Fitting a minibinder to a bacterial cupin barrel

This site asks a binder to satisfy two kinds of chemistry at once. The target, a bacterial Cupin 2 conserved barrel domain protein, presents hydrophobic side chains on its strands, beside loops rich in histidines and charged residues. Covering the hydrophobic surface is favorable, but polar groups buried along with it need new partners to replace water.

Target sequence: MAFFYKKKEIKFEPHPKFEGVGFALLIDGKKDPRLSVSMLAIEPGVEIPIHIHETQADSIYVLEGKGEVYINGEWQEIDAGDYVLIPPGEKHGVRSTGSIPLKLFIVHTPPLF

Starting minibinder, 94 residues: SQKEFEEKVAEAIKVMRMVFKKFGPKTDAEVEAAGKEVVERVKAAFGDAPMNLEAIGKDAAVVYEKLKEENPNLSPKEAGQKAFDITLDNAMLI

Predicted structure:
Amino acid sequence: MAFFYKKKEIKFEPHPKFEGVGFALLIDGKKDPRLSVSMLAIEPGVEIPIHIHETQADSIYVLEGKGEVYINGEWQEIDAGDYVLIPPGEKHGVRSTGSIPLKLFIVHTPPLF
Amino acid sequence: SQKEFEEKVAEAIKVMRMVFKKFGPKTDAEVEAAGKEVVERVKAAFGDAPMNLEAIGKDAAVVYEKLKEENPNLSPKEAGQKAFDITLDNAMLI
């Protein structure tokens, strides 16, 4: 069964753990056992701390804004149109460094959600 | 709702018995108490956000093996508890 979400149906809610982070879940592991699909909207100056997902690859596309991603032992600049793949077990984090929210389109495989 | 909580506890119990066999609780009472604790900790950390207990369990199993390799003297129970704690602390939305 295909799932279709119009832009207006995608609602960002406050992230359950991080202040200043909006979270939208589009596809979870109940809808599809192979992946989960989510979006983040990170307010200027907000950071998601460095962490590890042991079993999921993290596929990140930057929709809007500017920031930094922690990969390969250092912080790297990112902006709209950039793509990052983080393999399982690798440390990563994200910072919003621009003047508008950093918006990310994110796929985890296998599902994180 | 109380029904949703009980269903999540039952799911947590299944994951623990399949994935955490060597470090999981041994009696039915201990398993039920651990299942409730997992669901409560996940809710405290993530609220009503949909969490994937199977994903958490699989990550914890990988952490468990790493802990045993780095600390061969840890008991299976100690390594299992540390693995679960680390996994929950690191379970972040991205």

All structures and binding changes here come from a computer model's assessment of predicted interfaces, not from measurement. Each candidate is made from, and compared with, the parent sequence, meaning the best design so far. Mutations are always in the binder.

1. L93→Y, in the binder's C-terminal tail, leaves computed binding about the same. The leucine only grazes target F18 and I48, whereas the tyrosine lies against target K17, F18, P49 and H51 and makes a backbone hydrogen bond to H53. Extra contacts need not bring a net benefit, and the mutation is not kept.

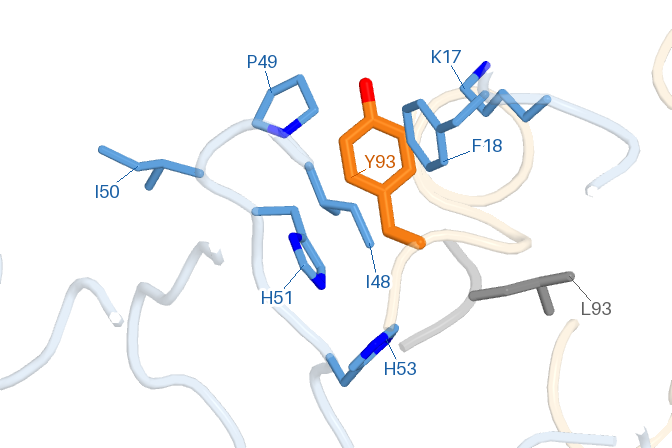
L93→Y near target K17, F18, H51 and H53, with the old side chain gray, the new one orange and target residues blue. Only one of the repeated predictions is pictured each time, with dashes for its possible hydrogen bonds; the description keeps to bonds found in a majority of the models.

2. G47→W/D59→L is predicted to bind more weakly. Loop residue G47 has no stable target contact, but D59, on helix 3, rests against target E54 and T55 and hydrogen bonds to T55, including its backbone. Leucine's side chain cannot make those bonds. The candidate has no reliable pose, however, and either mutation could be responsible.

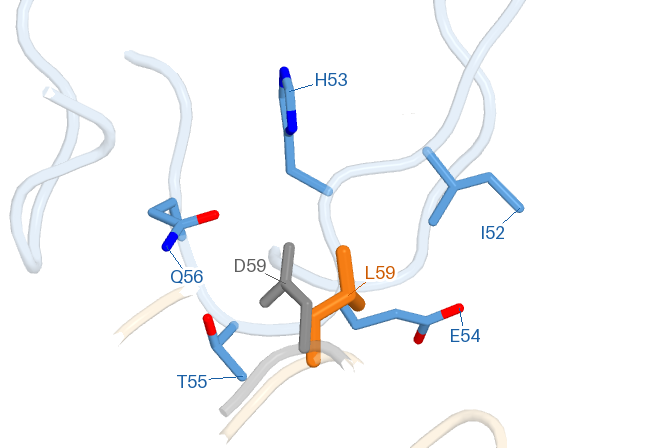
D59→L overlaid on the parent's pose, beside target E54, T55 and Q56.

3. With N52→M/L93→F, computed binding goes down. In the parent sequence, loop residue N52 lies against target F113 and hydrogen bonds to its backbone. Methionine lacks the amide for that bond, a plausible cost, although the tail changes too and the new complex cannot be modelled with confidence.

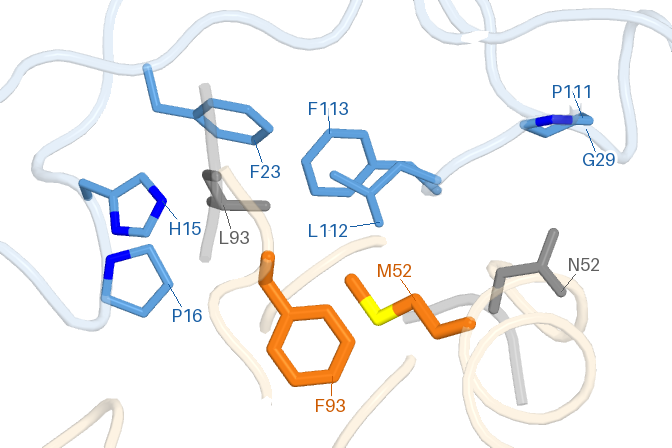
N52→M/L93→F, with target H15, P16, F23, L112 and F113.

4. D59→P is expected to reduce affinity. Proline cannot reproduce the aspartate's hydrogen bonds to target T55, and without a backbone NH it tends to disrupt a helix. Either effect could unsettle helix 3, but the predicted placement is too uncertain to distinguish them.

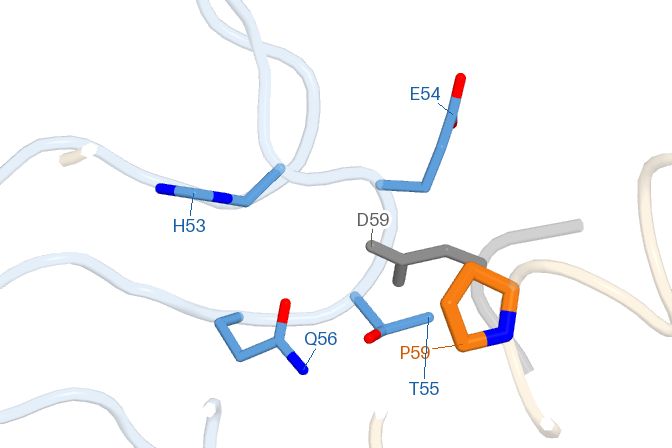
D59→P beside target H53, E54, T55 and Q56.

5. F46→Y/K66→F/M92→W/L93→I gives a predicted loss. The mutations remove the charge that lets K66, on helix 3, form a salt bridge with target E54, and put a bulky ring where tail residue M92 meets target K17. F46, on helix 2, and L93 touch the target only lightly in the parent. No dependable pose emerges, and no single mutation can be blamed.

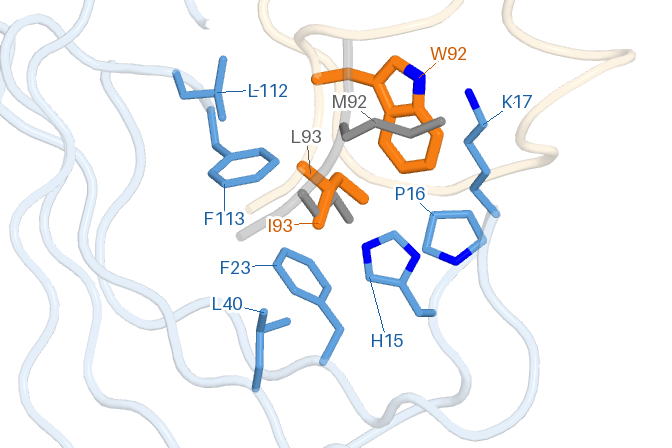
M92→W/L93→I, with target H15, P16, K17 and F23.

6. F46→Y/N52→V/K66→I/I94→G is predicted to bind more weakly. The binder gives up the side chains that bond to target F113 and E54, along with the terminal isoleucine that rests on target I106 and H108. Glycine offers no side chain for those strand residues and probably loosens the tail, though the resulting arrangement is unresolved.

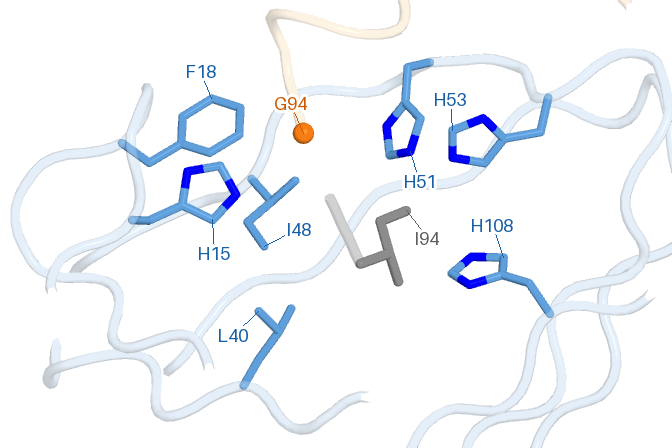
I94→G overlaid on the parent's pose, near target L40, I48, H51 and H108.

7. Computed binding goes down for N52→T/M92→Y/L93→P/I94→Q. Threonine may be too short to replace the N52 bond to target F113, proline restricts the tail's backbone, and glutamine puts a polar group where isoleucine meets hydrophobic target I106. These remain possibilities, since the model cannot place this candidate securely.

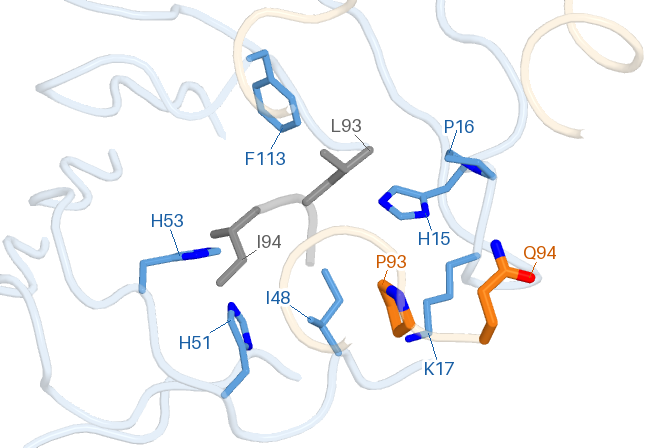
L93→P/I94→Q overlaid on the parent's pose, near target K17, I48, H51 and H53.

8. L93→F alone makes no appreciable difference to predicted binding. Like tyrosine, phenylalanine reaches target K17, F18, P49 and H51 and gains a backbone hydrogen bond to H53. An aromatic ring thus seems tolerated here without being rewarded. The result also points to N52→M as the likelier cause of the loss in candidate 3. The starting design remains the parent sequence.

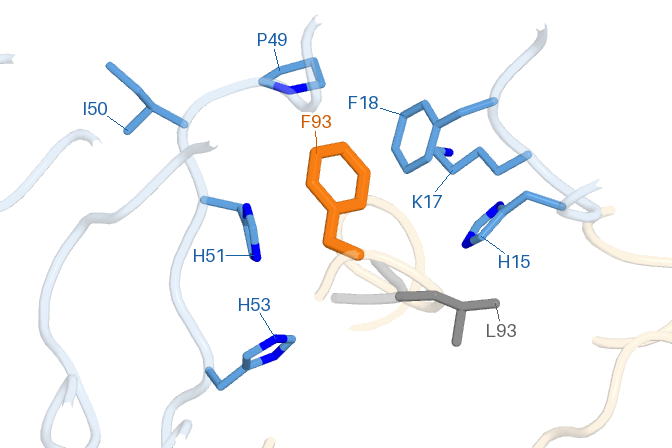
L93→F among target K17, F18, P49, H51 and H53.

9. G47→M brings a predicted loss. This loop glycine has no lasting contact with the target and the mutant has no trustworthy pose, so contacts do not explain the result. Glycine can adopt backbone angles that other residues find costly, and the loop may need that freedom, which would also fit candidate 2.

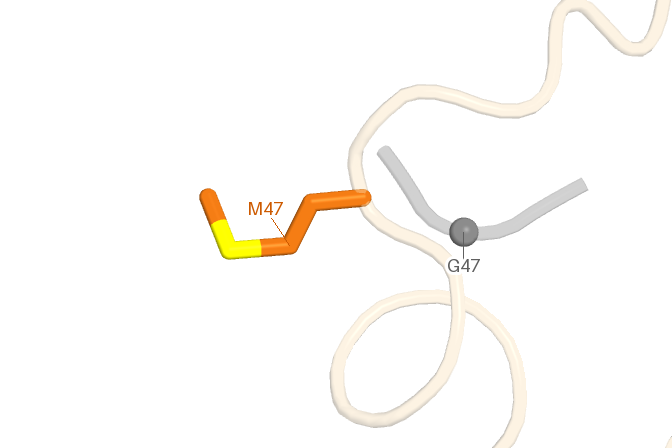
G47→M overlaid on the parent's pose, with no target residue close enough to draw.

10. D59→N is predicted to bind more tightly. Asparagine keeps the contact with target E54 and the hydrogen bonds to T55, and adds a hydrogen bond to target Q56. The amide is about the size of the carboxylate, but it can donate hydrogen bonds and carries no negative charge next to E54, which probably suits this loop better. The salt bridge from binder K66 to target E54 disappears, suggesting that it is dispensable. This candidate becomes the parent sequence.

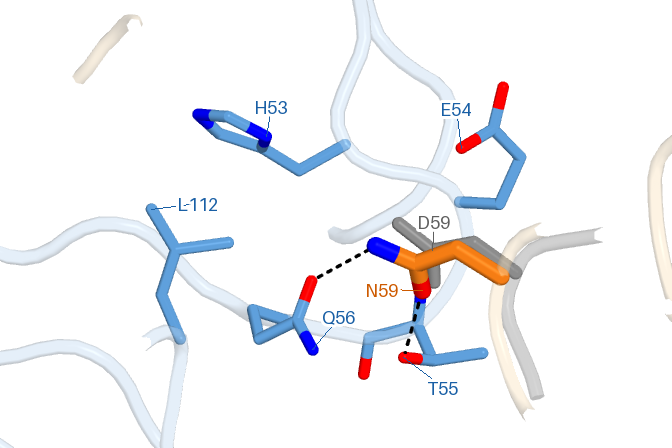
D59→N beside target E54, T55 and Q56.

11. N52→Y/M92→W/L93→T/I94→N is expected to reduce affinity sharply. In the new parent, the tail is closely engaged: the backbones of M92, L93 and I94 hydrogen bond to target H15, H53 and H51, respectively. M92 also lies against target P16, F23 and F113, L93 against target F18 and H51, and I94 against target L40 and I106. Making this tail bulkier at 92 and more polar at 93 and 94, while replacing N52, plausibly disturbs several anchors together. No convincing pose is found.

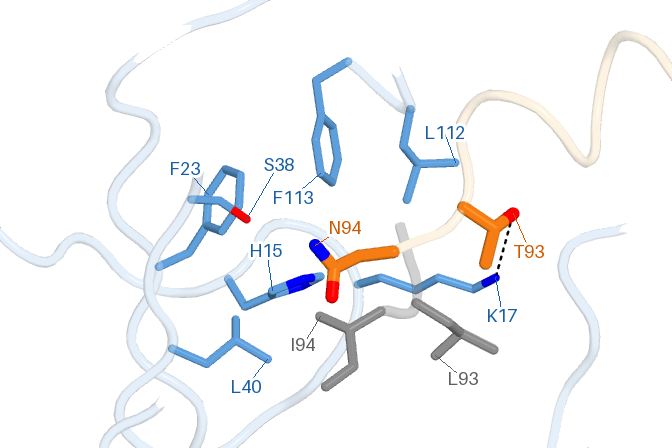
L93→T/I94→N, with target H15, K17, F23, L40 and F113.

12. With M51→V/V63→A/L93→A/I94→L, computed binding goes up. L94 leaves target L40, keeps I106, and reaches the target's I48, I60, H92 and V94. Its backbone now hydrogen bonds to target H53 and H92 as well as H51. Leucine branches farther from the backbone than isoleucine, which may fit this pocket better. A93 still touches target F18 and H51 but loses its backbone bond to H53. On helix 3, A63 retains contact with target E54, while loop position 51 has no steady contact before or after. Elsewhere, binder D89 on helix 4 gains a salt bridge to target K17. No mutation's contribution is isolated, and all four pass into the parent sequence.

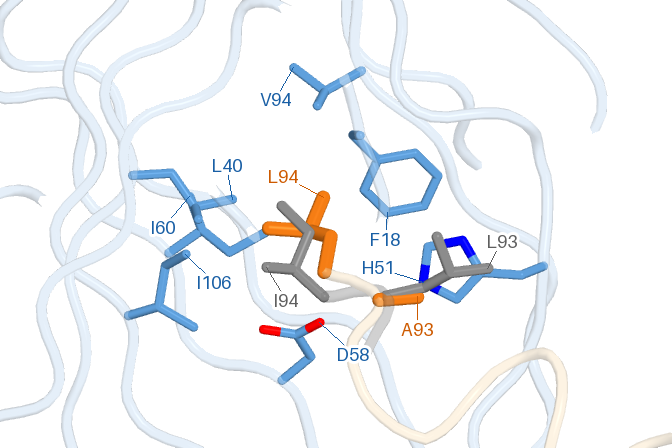
L93→A/I94→L among target F18, L40, H51, I60, V94 and I106.

13. T27→S/A61→I yields a predicted gain. Neither position, 27 in a loop or 61 on helix 3, makes a persistent target contact in either form. The visible change lies elsewhere, as binder F46 settles against target P16. The pair may adjust the binder's own packing, but direct contacts do not account for the gain. Both mutations are carried forward.

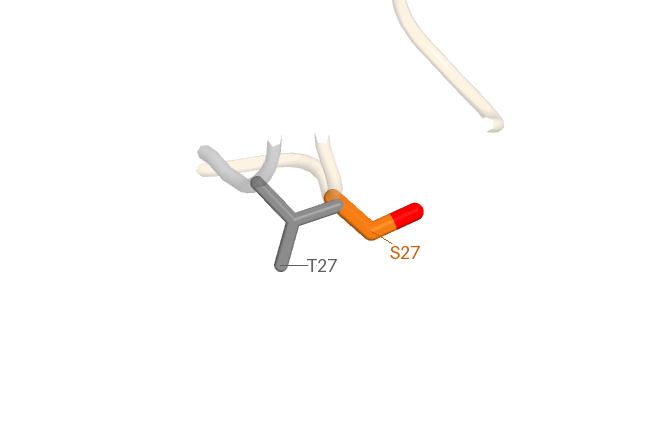
T27→S, with no target residue near enough to be shown.

14. N59→K is predicted to bind much more weakly. A lysine near target E54 might look attractive, but it replaces the compact amide that hydrogen bonds to target T55 and Q56, and the model no longer settles on a pose. Together with the aspartate, leucine and proline variants, this suggests that length and hydrogen bond geometry matter more here than an opposite charge.

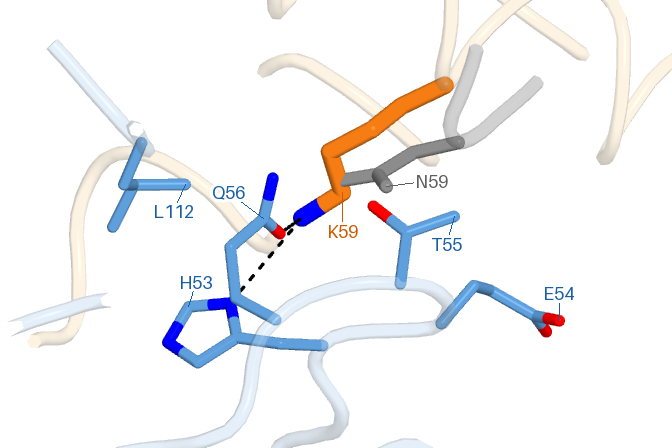
N59→K beside target E54, T55 and Q56.

15. F46→I/K58→I/N90→M/L94→Y produces a large predicted loss. In the parent sequence, F46 covers target P16 and K17, and K58 on helix 3 just brushes target T55. N90, on helix 4, touches target H51 and hydrogen bonds to the backbone of target I52. Methionine would forfeit that bond, and tyrosine may be too large for the pocket around L94. With four mutations and an uncertain structure, the cause stays open.

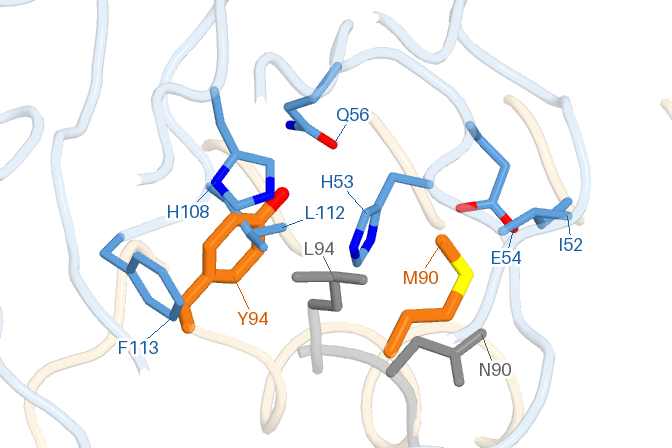
N90→M/L94→Y overlaid on the parent's pose, near target I52, H53, H108 and F113.

16. Computed binding goes down with P50→L. The loop proline sits against target F23 and L25, whereas leucine makes no consistent target contact. Hydrophobicity alone seems insufficient: the rigid ring probably shapes the loop so that it meets these strand residues.

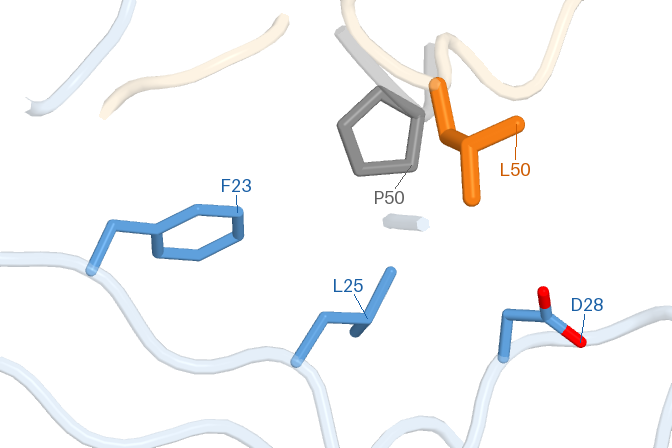
P50→L near target F23, L25 and D28.

17. E11→D, on helix 1, leaves predicted affinity essentially unchanged. Both acidic side chains only skim target K30, as befits a peripheral position. Binder F46 loses its contact with target P16 at no evident cost, a caution against crediting that contact for the gain in candidate 13. The parent sequence keeps E11.

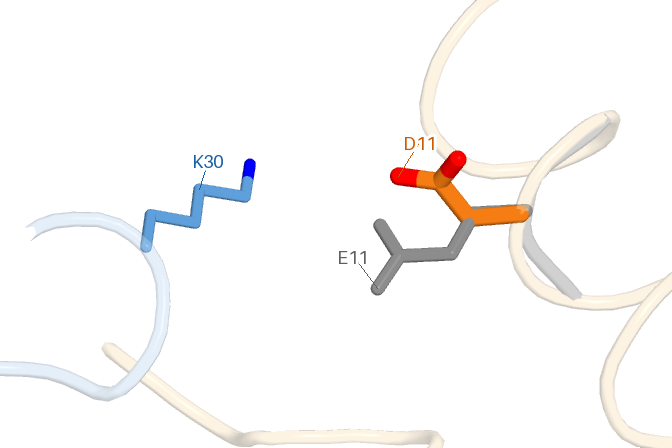
E11→D beside target K30.

18. K58→A/L94→P is expected to reduce affinity. Position 58 remains in marginal contact with target T55. P94 preserves the backbone hydrogen bonds to target H51, H53 and H92 and touches L40 and I48, but it no longer packs against the target's I60, H92, V94 or I106. Binder A93 regains a backbone bond to target H53, while N90 loses its bond to target I52 and F46 leaves target P16. Poorer filling of the pocket is a reasonable explanation, although the two mutations are not tested separately.

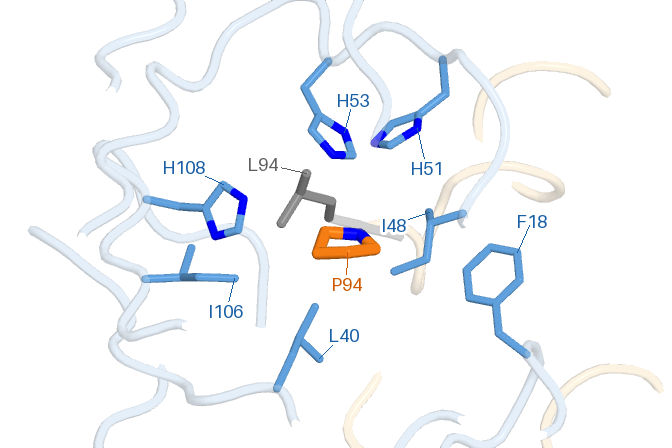
L94→P among target L40, I48, H51, H53 and I106.

The best design overall is candidate 13, which is predicted to bind far more tightly than the start and has a confidently modelled interface. It carries T27→S/M51→V/D59→N/A61→I/V63→A/L93→A/I94→L.

Final sequence: SQKEFEEKVAEAIKVMRMVFKKFGPKSDAEVEAAGKEVVERVKAAFGDAPVNLEAIGKNAIVAYEKLKEENPNLSPKEAGQKAFDITLDNAMAL

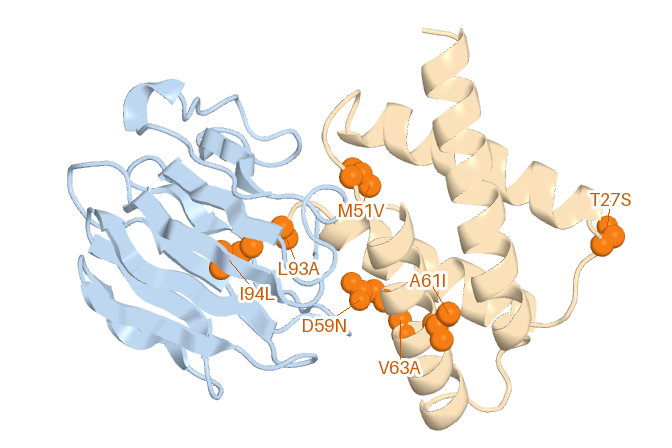
The whole final complex, with the target pale blue, the binder pale orange and side chains that differ from the start as orange spheres.

For this target, the predictions favor a binder whose tail meets both chemical demands. Leucine at 94 fills the hydrophobic pocket formed by target I48, I60, V94 and I106, while its backbone bonds to the nearby histidines. M92 covers target P16, F23 and F113. Alanine suffices at 93, where aromatic rings add contacts without a computed benefit.

Around the tail, the predictions favor short polar side chains: N59 for target T55 and Q56, N52 for the backbone of target F113, N90 for the backbone of target I52, and D89 for target K17. The evidence is strongest for N59, which single mutations test directly. In the binder's loop, they favor keeping glycine at 47 and proline at 50, the latter against target F23 and L25.

The clearest things to avoid are lysine or proline at 59 and larger side chains at 47 or 50. Replacing N52, putting a bulky aromatic at 92, or using glycine, proline, tyrosine or an amide at 94 also accompanies predicted losses, though always alongside other mutations.